# Nanobody variants against UPF0102 protein Haur_0145

Target, UPF0102 protein Haur_0145: MADDRKALGRWGEQYAAEYLQQLGYQLIASGWHCRWGEIDLIAYDQATLVIIEVRTRRGTAHGSAAESLTLKKRQRLARLLQAYLQALDAAQTPWLGDYRIDAIAITLSRGQPQLEHFQAISIE

Starting nanobody, numbered sequentially along the chain: QLQLVESGGGLVQAGGSLRLSCTASGSTFSMGWFRQGPGKEREFVAVITRSGSYMYYVDSVKGRFTISRDNAKNTLYLQMNSLKSEDTAVYYCAAQSTPPNGFDYWGKGTRVTVSS

Every structure described here, like every gain or loss in binding, was a computational estimate rather than a measurement.

Step 1. The nanobody mutation p.Gly102Ala was predicted to destabilize the complex severely relative to the starting design, which remained the parent. Gly102 had only grazed target Tyr15, Gln112 and Pro113, yet the alanine variant could not be placed on the target with confidence. Such light contacts hardly explained the loss; perhaps the loop needed a backbone conformation favored by glycine, or had no room for a methyl group.

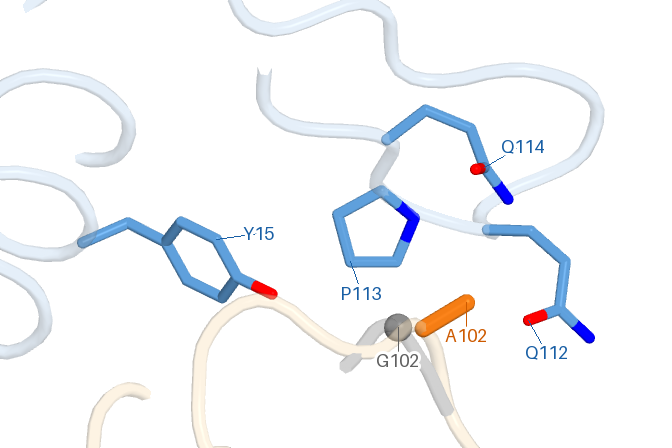
The p.Gly102Ala site with target Tyr15, Gln112, Pro113 and Gln114, showing the old residue in gray, the new side chain in orange and target residues in blue. In every panel, a dashed line is a polar contact in that particular model; only those that persist from model to model count as bonds in the text.

Step 2. The p.Thr49Ser + p.Thr98Ser variant's predicted affinity sank far below the parent's. Thr49 had rested against target Gln14, while Thr98 had only brushed target Gln22. Each mutation kept a hydroxyl and removed a methyl group, and together they left no reliable binding geometry. The loss could not be assigned to either one.

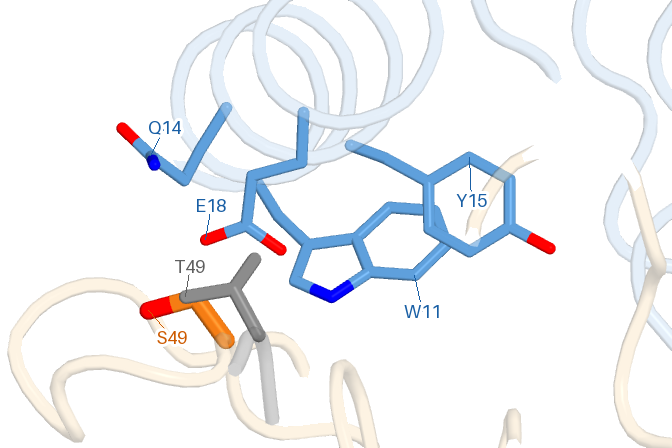
Close-up of p.Thr49Ser with target Trp11, Gln14, Tyr15 and Glu18.

Step 3. Judged against the parent, p.Tyr54Trp + p.Pro99Asn conferred greatly diminished binding in the model. Tyr54 had lain along the target's helical residues Arg10, Trp11 and Gln14, and Pro99 against target Tyr19 and Gln22. No convincing complex formed. The larger indole may have fitted poorly, or the loop may have missed proline's rigid, nonpolar ring.

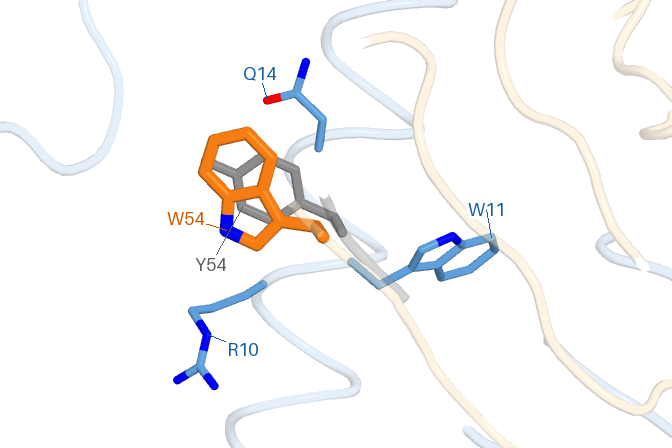
Close-up of p.Tyr54Trp with target Arg10, Trp11 and Gln14.

Step 4. For p.Ser30Asn + p.Gly102Ala, the computed verdict was strongly detrimental. Ser30 had sat against target Tyr15, but the variant's position was too uncertain to show what the longer asparagine did there. Since Ala102 had been very costly alone, this step showed only that Asn30 did not rescue it.

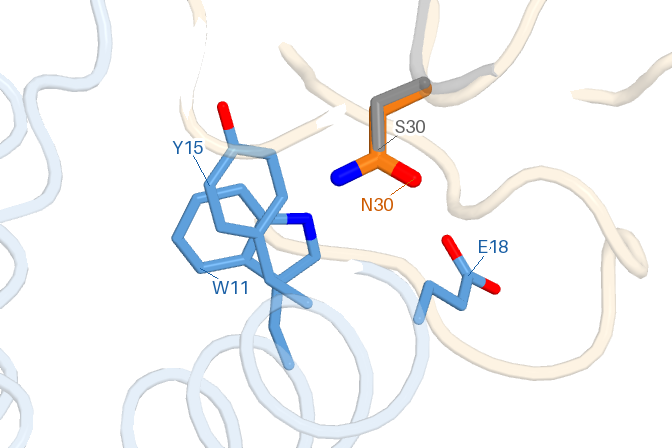
The p.Ser30Asn site with target Trp11, Tyr15 and Glu18, with the variant laid onto the parent's pose.

Step 5. The predicted outcome of p.Ser51Gln + p.Thr98Arg was a much less stable complex. Ser51 had shared a backbone hydrogen bond with target Glu18, and Thr98 had been at the fringe of target Gln22. Both gave way to long, flexible side chains, and no dependable pose remained. Crowding against the target helix at either site was a possible cause.

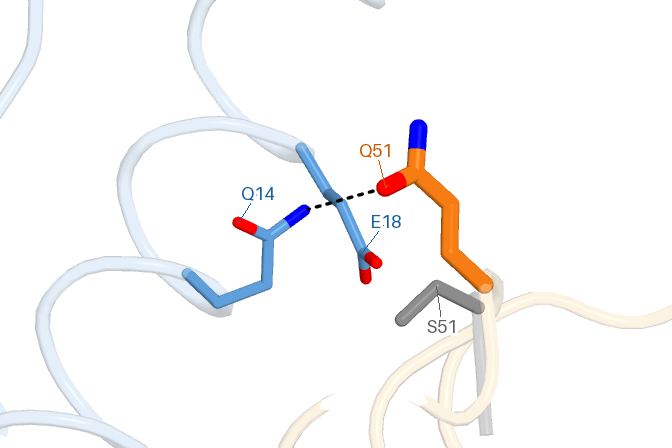
Close-up of p.Ser51Gln with target Gln14 and Glu18.

Step 6. The p.Ser30Asp + p.Phe103Pro variant's modelled affinity fell far short of the parent's. Phe103 had packed against the target's strand residues Gln112 and Pro113, with a backbone hydrogen bond to Gln112. Proline removed both the aromatic ring and the backbone NH, while aspartate put a charge where Ser30 had met target Tyr15. Either change could have been why the nanobody found no clear position.

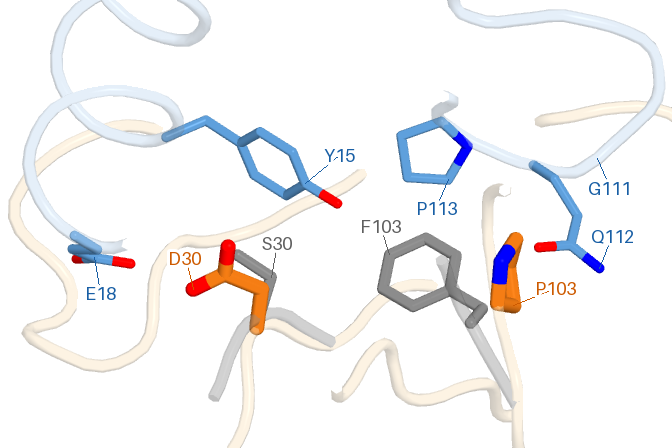
The p.Ser30Asp + p.Phe103Pro variant laid onto the parent's pose, with target Tyr15, Glu18, Gly111, Gln112 and Pro113.

Step 7. Compared with the parent, p.Tyr56Phe + p.Gln96Leu gave much weaker predicted binding. Tyr56 had nestled among target Asp4, Ala7, Leu8, Trp11, Arg58 and Leu108, hydrogen bonding to Asp4 and Arg58. Gln96 had both touched and hydrogen bonded to target Tyr15. The mutations stripped the polar groups from both side chains and left no trustworthy pose, without revealing which change mattered more.

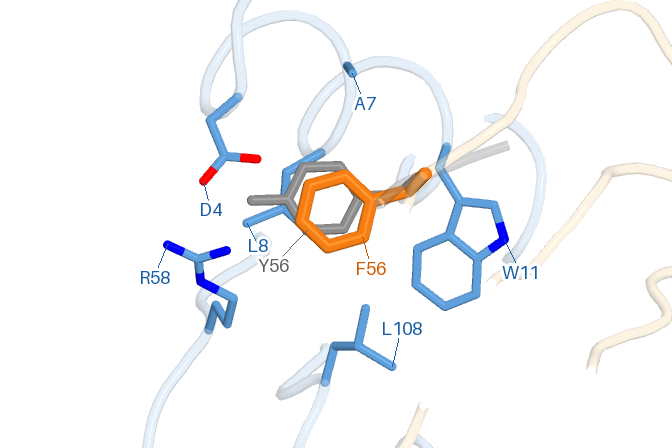
Close-up of p.Tyr56Phe with target Asp4, Ala7, Leu8, Trp11, Arg58 and Leu108.

Step 8. On p.Met55Arg, the model's verdict was heavily unfavorable. Met55 had made only glancing contact with target Ala7 and Trp11, yet the arginine variant could not be positioned reliably. Lost contact seemed too small an explanation, and the added charge may instead have disturbed the neighboring binder residues Tyr54 and Tyr56.

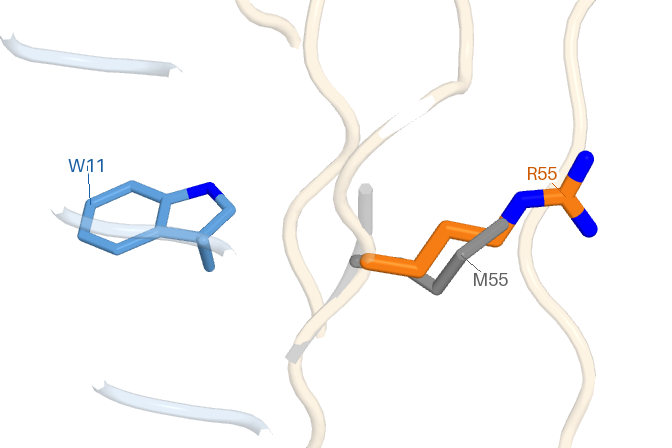
The p.Met55Arg variant laid onto the parent's pose, with target Trp11.

Step 9. The mutation p.Asn101Ser was computed to destabilize the complex, though less drastically than the preceding changes. Asn101 had scarcely reached target Tyr15, and with serine the binding geometry became uncertain. The contacts did not account for this, although asparagine might have helped shape the binder's loop.

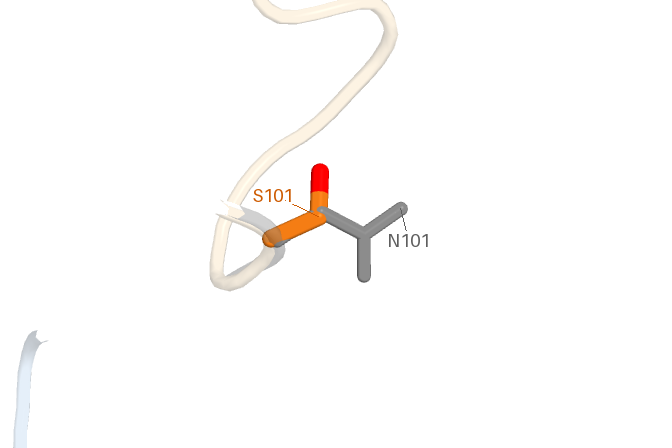
Close-up of p.Asn101Ser, with no target residue near enough to draw.

Step 10. The p.Tyr56His variant's expected affinity dropped far below the parent's. Histidine kept an aromatic ring and could still form hydrogen bonds, but no credible complex emerged. Being shorter and more polar than tyrosine, it probably could not both cover target Leu8, Trp11 and Leu108 and reach target Asp4 and Arg58.

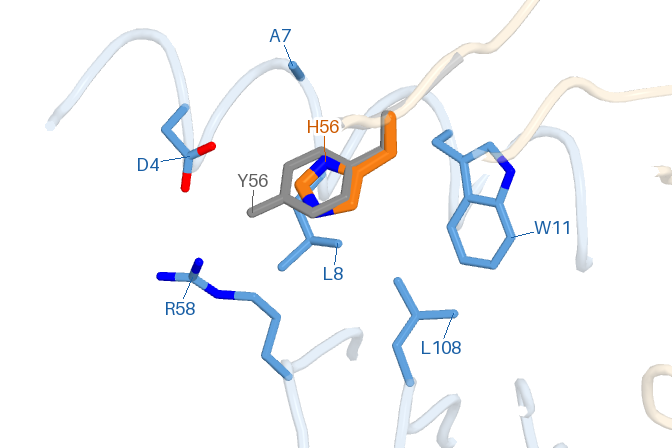
The p.Tyr56His variant laid onto the parent's pose, with target Asp4, Ala7, Leu8, Trp11, Arg58 and Leu108.

Step 11. Set against the parent, p.Tyr56Val conferred sharply reduced binding in the prediction. Valine offered a small, branched hydrophobic group in place of tyrosine's ring and hydroxyl, and the pose was again unresolved. Together with the histidine result, this suggested that the site needed tyrosine's combination of length, aromatic surface and polar tip.

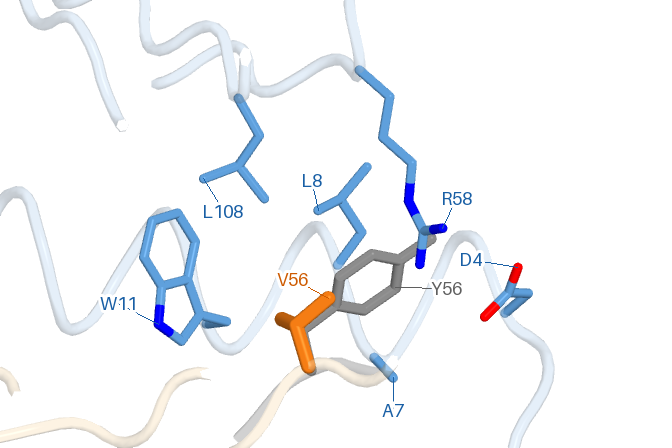
Close-up of p.Tyr56Val with target Asp4, Ala7, Leu8, Trp11, Arg58 and Leu108.

Step 12. For p.Thr49Ser + p.Pro100Leu, the computed verdict was beneficial, and this variant became the parent. Pro100 had packed against target Tyr19, whereas Leu100 also reached target Gln22 and Leu23, plausibly covering more nonpolar helix surface. Ser49 only skimmed target Trp11 and Gln14, where threonine had pressed on Gln14. Elsewhere, binder Ser30 gained a hydrogen bond to target Trp11, and binder Phe44 and Val47 met target Leu108. Binder Phe29 and Phe34 lost their packing against target Gln22 and Gly111, respectively, and binder Arg50 lost its backbone hydrogen bond to target Glu18. The credit belonged to the two mutations jointly.

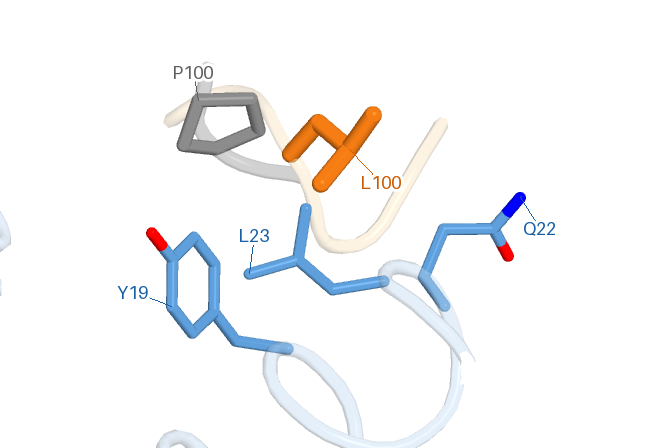
Close-up of p.Pro100Leu with target Tyr19, Gln22 and Leu23.

Step 13. The modelled outcome of p.Thr98Ser + p.Leu100Lys was a complex far less stable than the new parent's. Lysine brought a charge to where Leu100 had covered target Tyr19, Gln22 and Leu23, and the variant had no well-defined pose. That mismatch was a reasonable suspect, but Ser98 had now appeared in two poor pairs, so Thr98 may have mattered despite its faint contact with target Gln22.

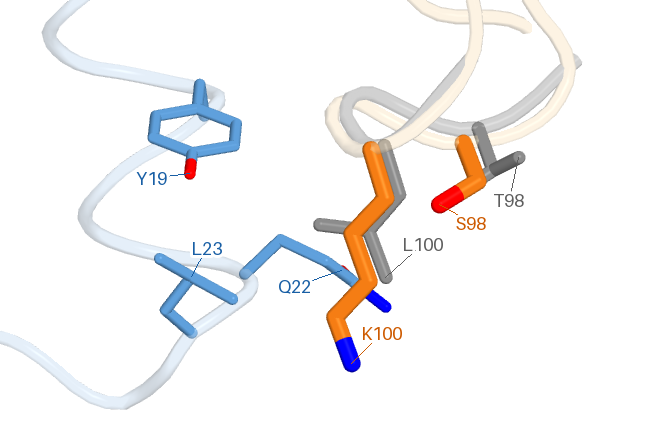
Close-up of p.Thr98Ser + p.Leu100Lys with target Tyr19, Gln22 and Leu23.

Step 14. The p.Met55Ala variant's predicted affinity sank below the parent's. Methionine and alanine both just brushed target Ala7, so the contacts offered no explanation. With arginine also unfavorable here, methionine may have served to support the nanobody's own binding surface.

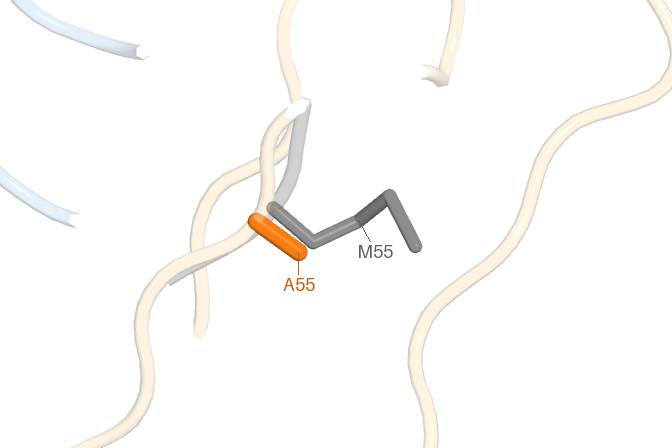
Close-up of p.Met55Ala, with no target residue near enough to draw.

Step 15. Judged against the parent, p.Gln96Met conferred greatly improved predicted binding and was carried forward. Met96 gave up glutamine's hydrogen bond to target Tyr15, kept the packing against that residue and also reached target Pro113. A flexible, nonpolar side chain apparently suited the space between these two rings better than an amide did. Binder Pro99 now made a backbone hydrogen bond to target Tyr15, perhaps compensating for the lost one, and binder Phe34 and Phe44 settled against target Gly111. In exchange, binder Ser30 no longer packed against target Tyr15, nor binder Phe44 and Val47 against target Leu108.

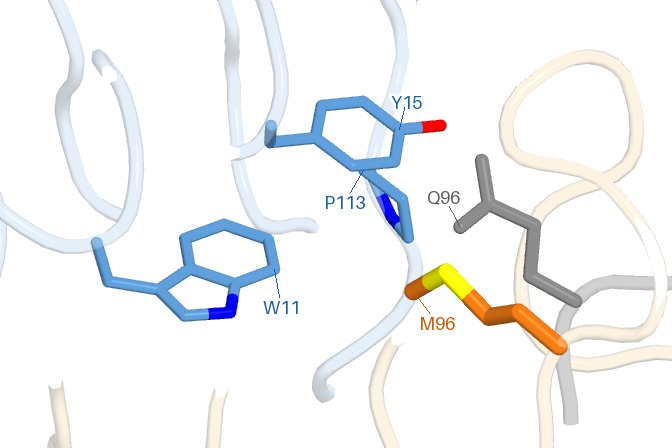
Close-up of p.Gln96Met with target Trp11, Tyr15 and Pro113.

Step 16. On p.Ser49Thr + p.Met55Ala, the predicted verdict was strongly detrimental. Thr49 pressed against target Trp11 and Gln14, which serine had only grazed, while binder Tyr54 lost its packing on those same residues. Ala55 stayed in marginal contact with target Ala7, and binder Phe29 regained target Gln22. Threonine may have displaced Tyr54, but Ala55 had already carried a cost of its own.

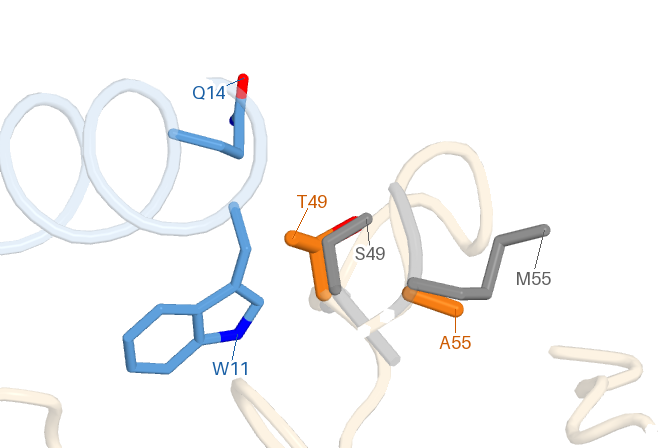
Close-up of p.Ser49Thr + p.Met55Ala with target Trp11 and Gln14.

Step 17. Taken alone, p.Ser49Thr was predicted to destabilize the complex severely, which isolated the value of serine in this parent. Threonine again packed against target Trp11 and Gln14, but binder Ser30 lost its hydrogen bond to target Trp11 and binder Glu41 its salt bridge with target Arg110. Binder Phe44 moved from target Gly111 to Leu108, and binder Tyr56 gained packing and a hydrogen bond with target Asp4. The extra methyl group seemed to shift the seating of the whole nanobody, so that closer local contact came at a greater cost elsewhere.

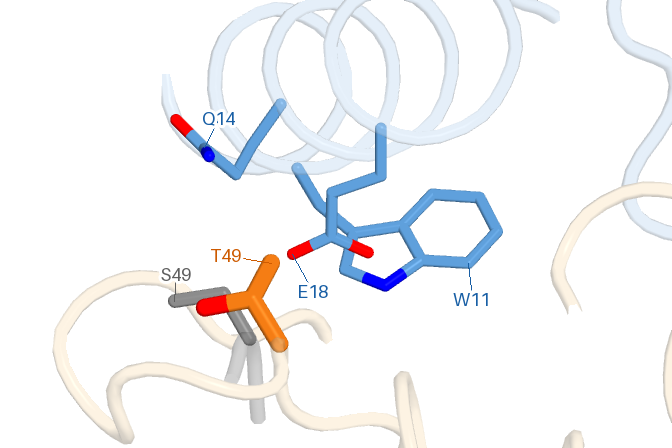
Close-up of p.Ser49Thr with target Trp11, Gln14 and Glu18.

Step 18. The p.Ser49Thr + p.Pro99Ala variant's computed affinity lay far below the parent's. Pro99 had fitted against target Tyr15, Glu18, Tyr19 and Gln22, with a backbone hydrogen bond to Tyr15. Thr49 alone had been very costly but still allowed a defined pose, whereas this pair did not, hinting that the proline ring added packing or rigidity.

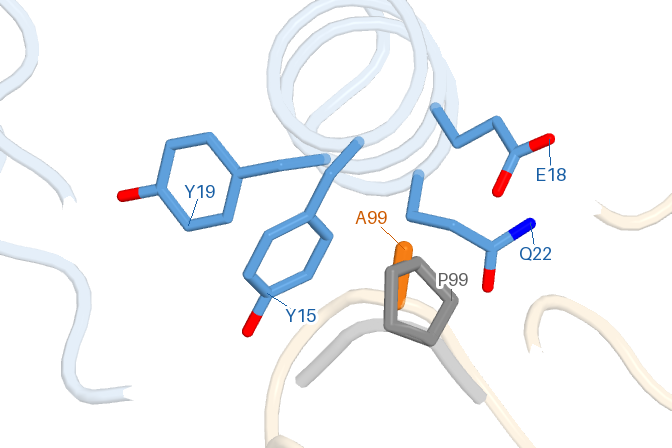
Close-up of p.Pro99Ala with target Tyr15, Glu18, Tyr19 and Gln22.

Step 19. Relative to the parent, p.Ile48Pro conferred much poorer modelled binding. Ile48 had hardly touched target Trp11, yet the variant could not be placed with any assurance. Proline lacks the backbone NH used in sheet pairing and probably distorted the nanobody strand carrying Val47 and Ser49.

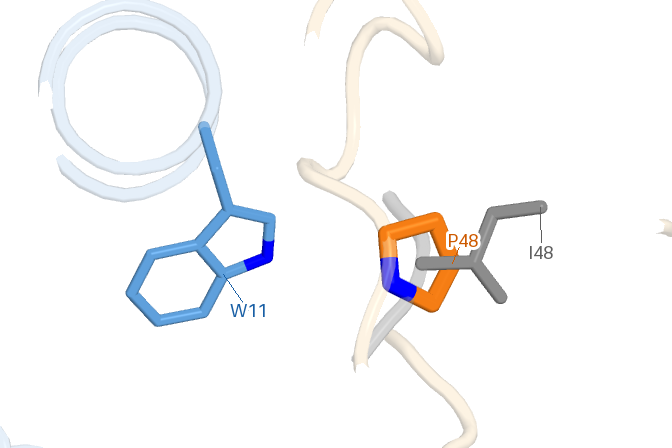
The p.Ile48Pro variant laid onto the parent's pose, with target Trp11.

The best design overall came from step 15. It carried p.Thr49Ser + p.Gln96Met + p.Pro100Leu, had a confidently modelled interface and was predicted to bind far better than the start.

Final nanobody: QLQLVESGGGLVQAGGSLRLSCTASGSTFSMGWFRQGPGKEREFVAVISRSGSYMYYVDSVKGRFTISRDNAKNTLYLQMNSLKSEDTAVYYCAAMSTPLNGFDYWGKGTRVTVSS

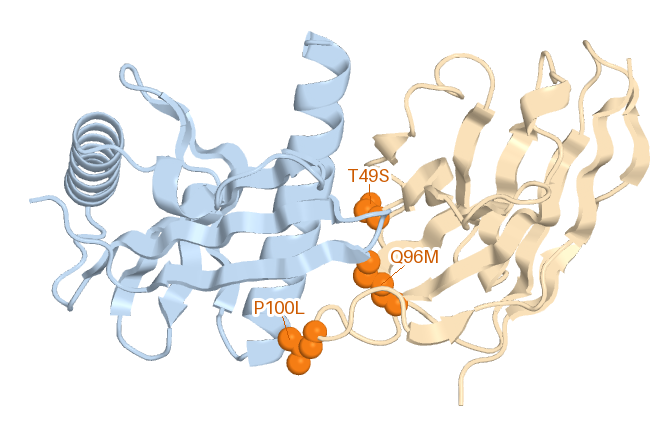
The whole final complex, with the target in pale blue, the binder in pale orange and the side chains that differ from the start as orange spheres.

The predictions favored a binder that laid nonpolar side chains along the target's helical face and the adjacent strand. Methionine at binder position 96 bridged target Tyr15 and Pro113, while proline at 99 and leucine at 100 covered target Tyr19 and Gln22, although neither of the latter positions was changed alone. Position 56 favored tyrosine, which in the final complex packed against target Leu8, Arg58 and Leu108 and hydrogen bonded to Arg58. With Met96 and Leu100 in place, position 49 favored the small serine beside target Trp11 and Gln14.

Around this core, binder Tyr54 covered target Arg10, Trp11 and Gln14, binder Ser30 hydrogen bonded to target Trp11, and binder Phe103 met target Gly111 and Gln112. Salt bridges joined binder Glu41, Arg50, Asp59 and Lys62 to target Arg110, Glu18, Arg58 and Asp4, respectively. The individual worth of these contacts was not tested.

The predictions argued against histidine or valine at binder position 56, threonine at 49 in the final background and proline at 48, and less certainly against lysine at 100. They also favored keeping binder Met55, Asn101 and Gly102, where every replacement tried was costly even though the original residues hardly touched the target.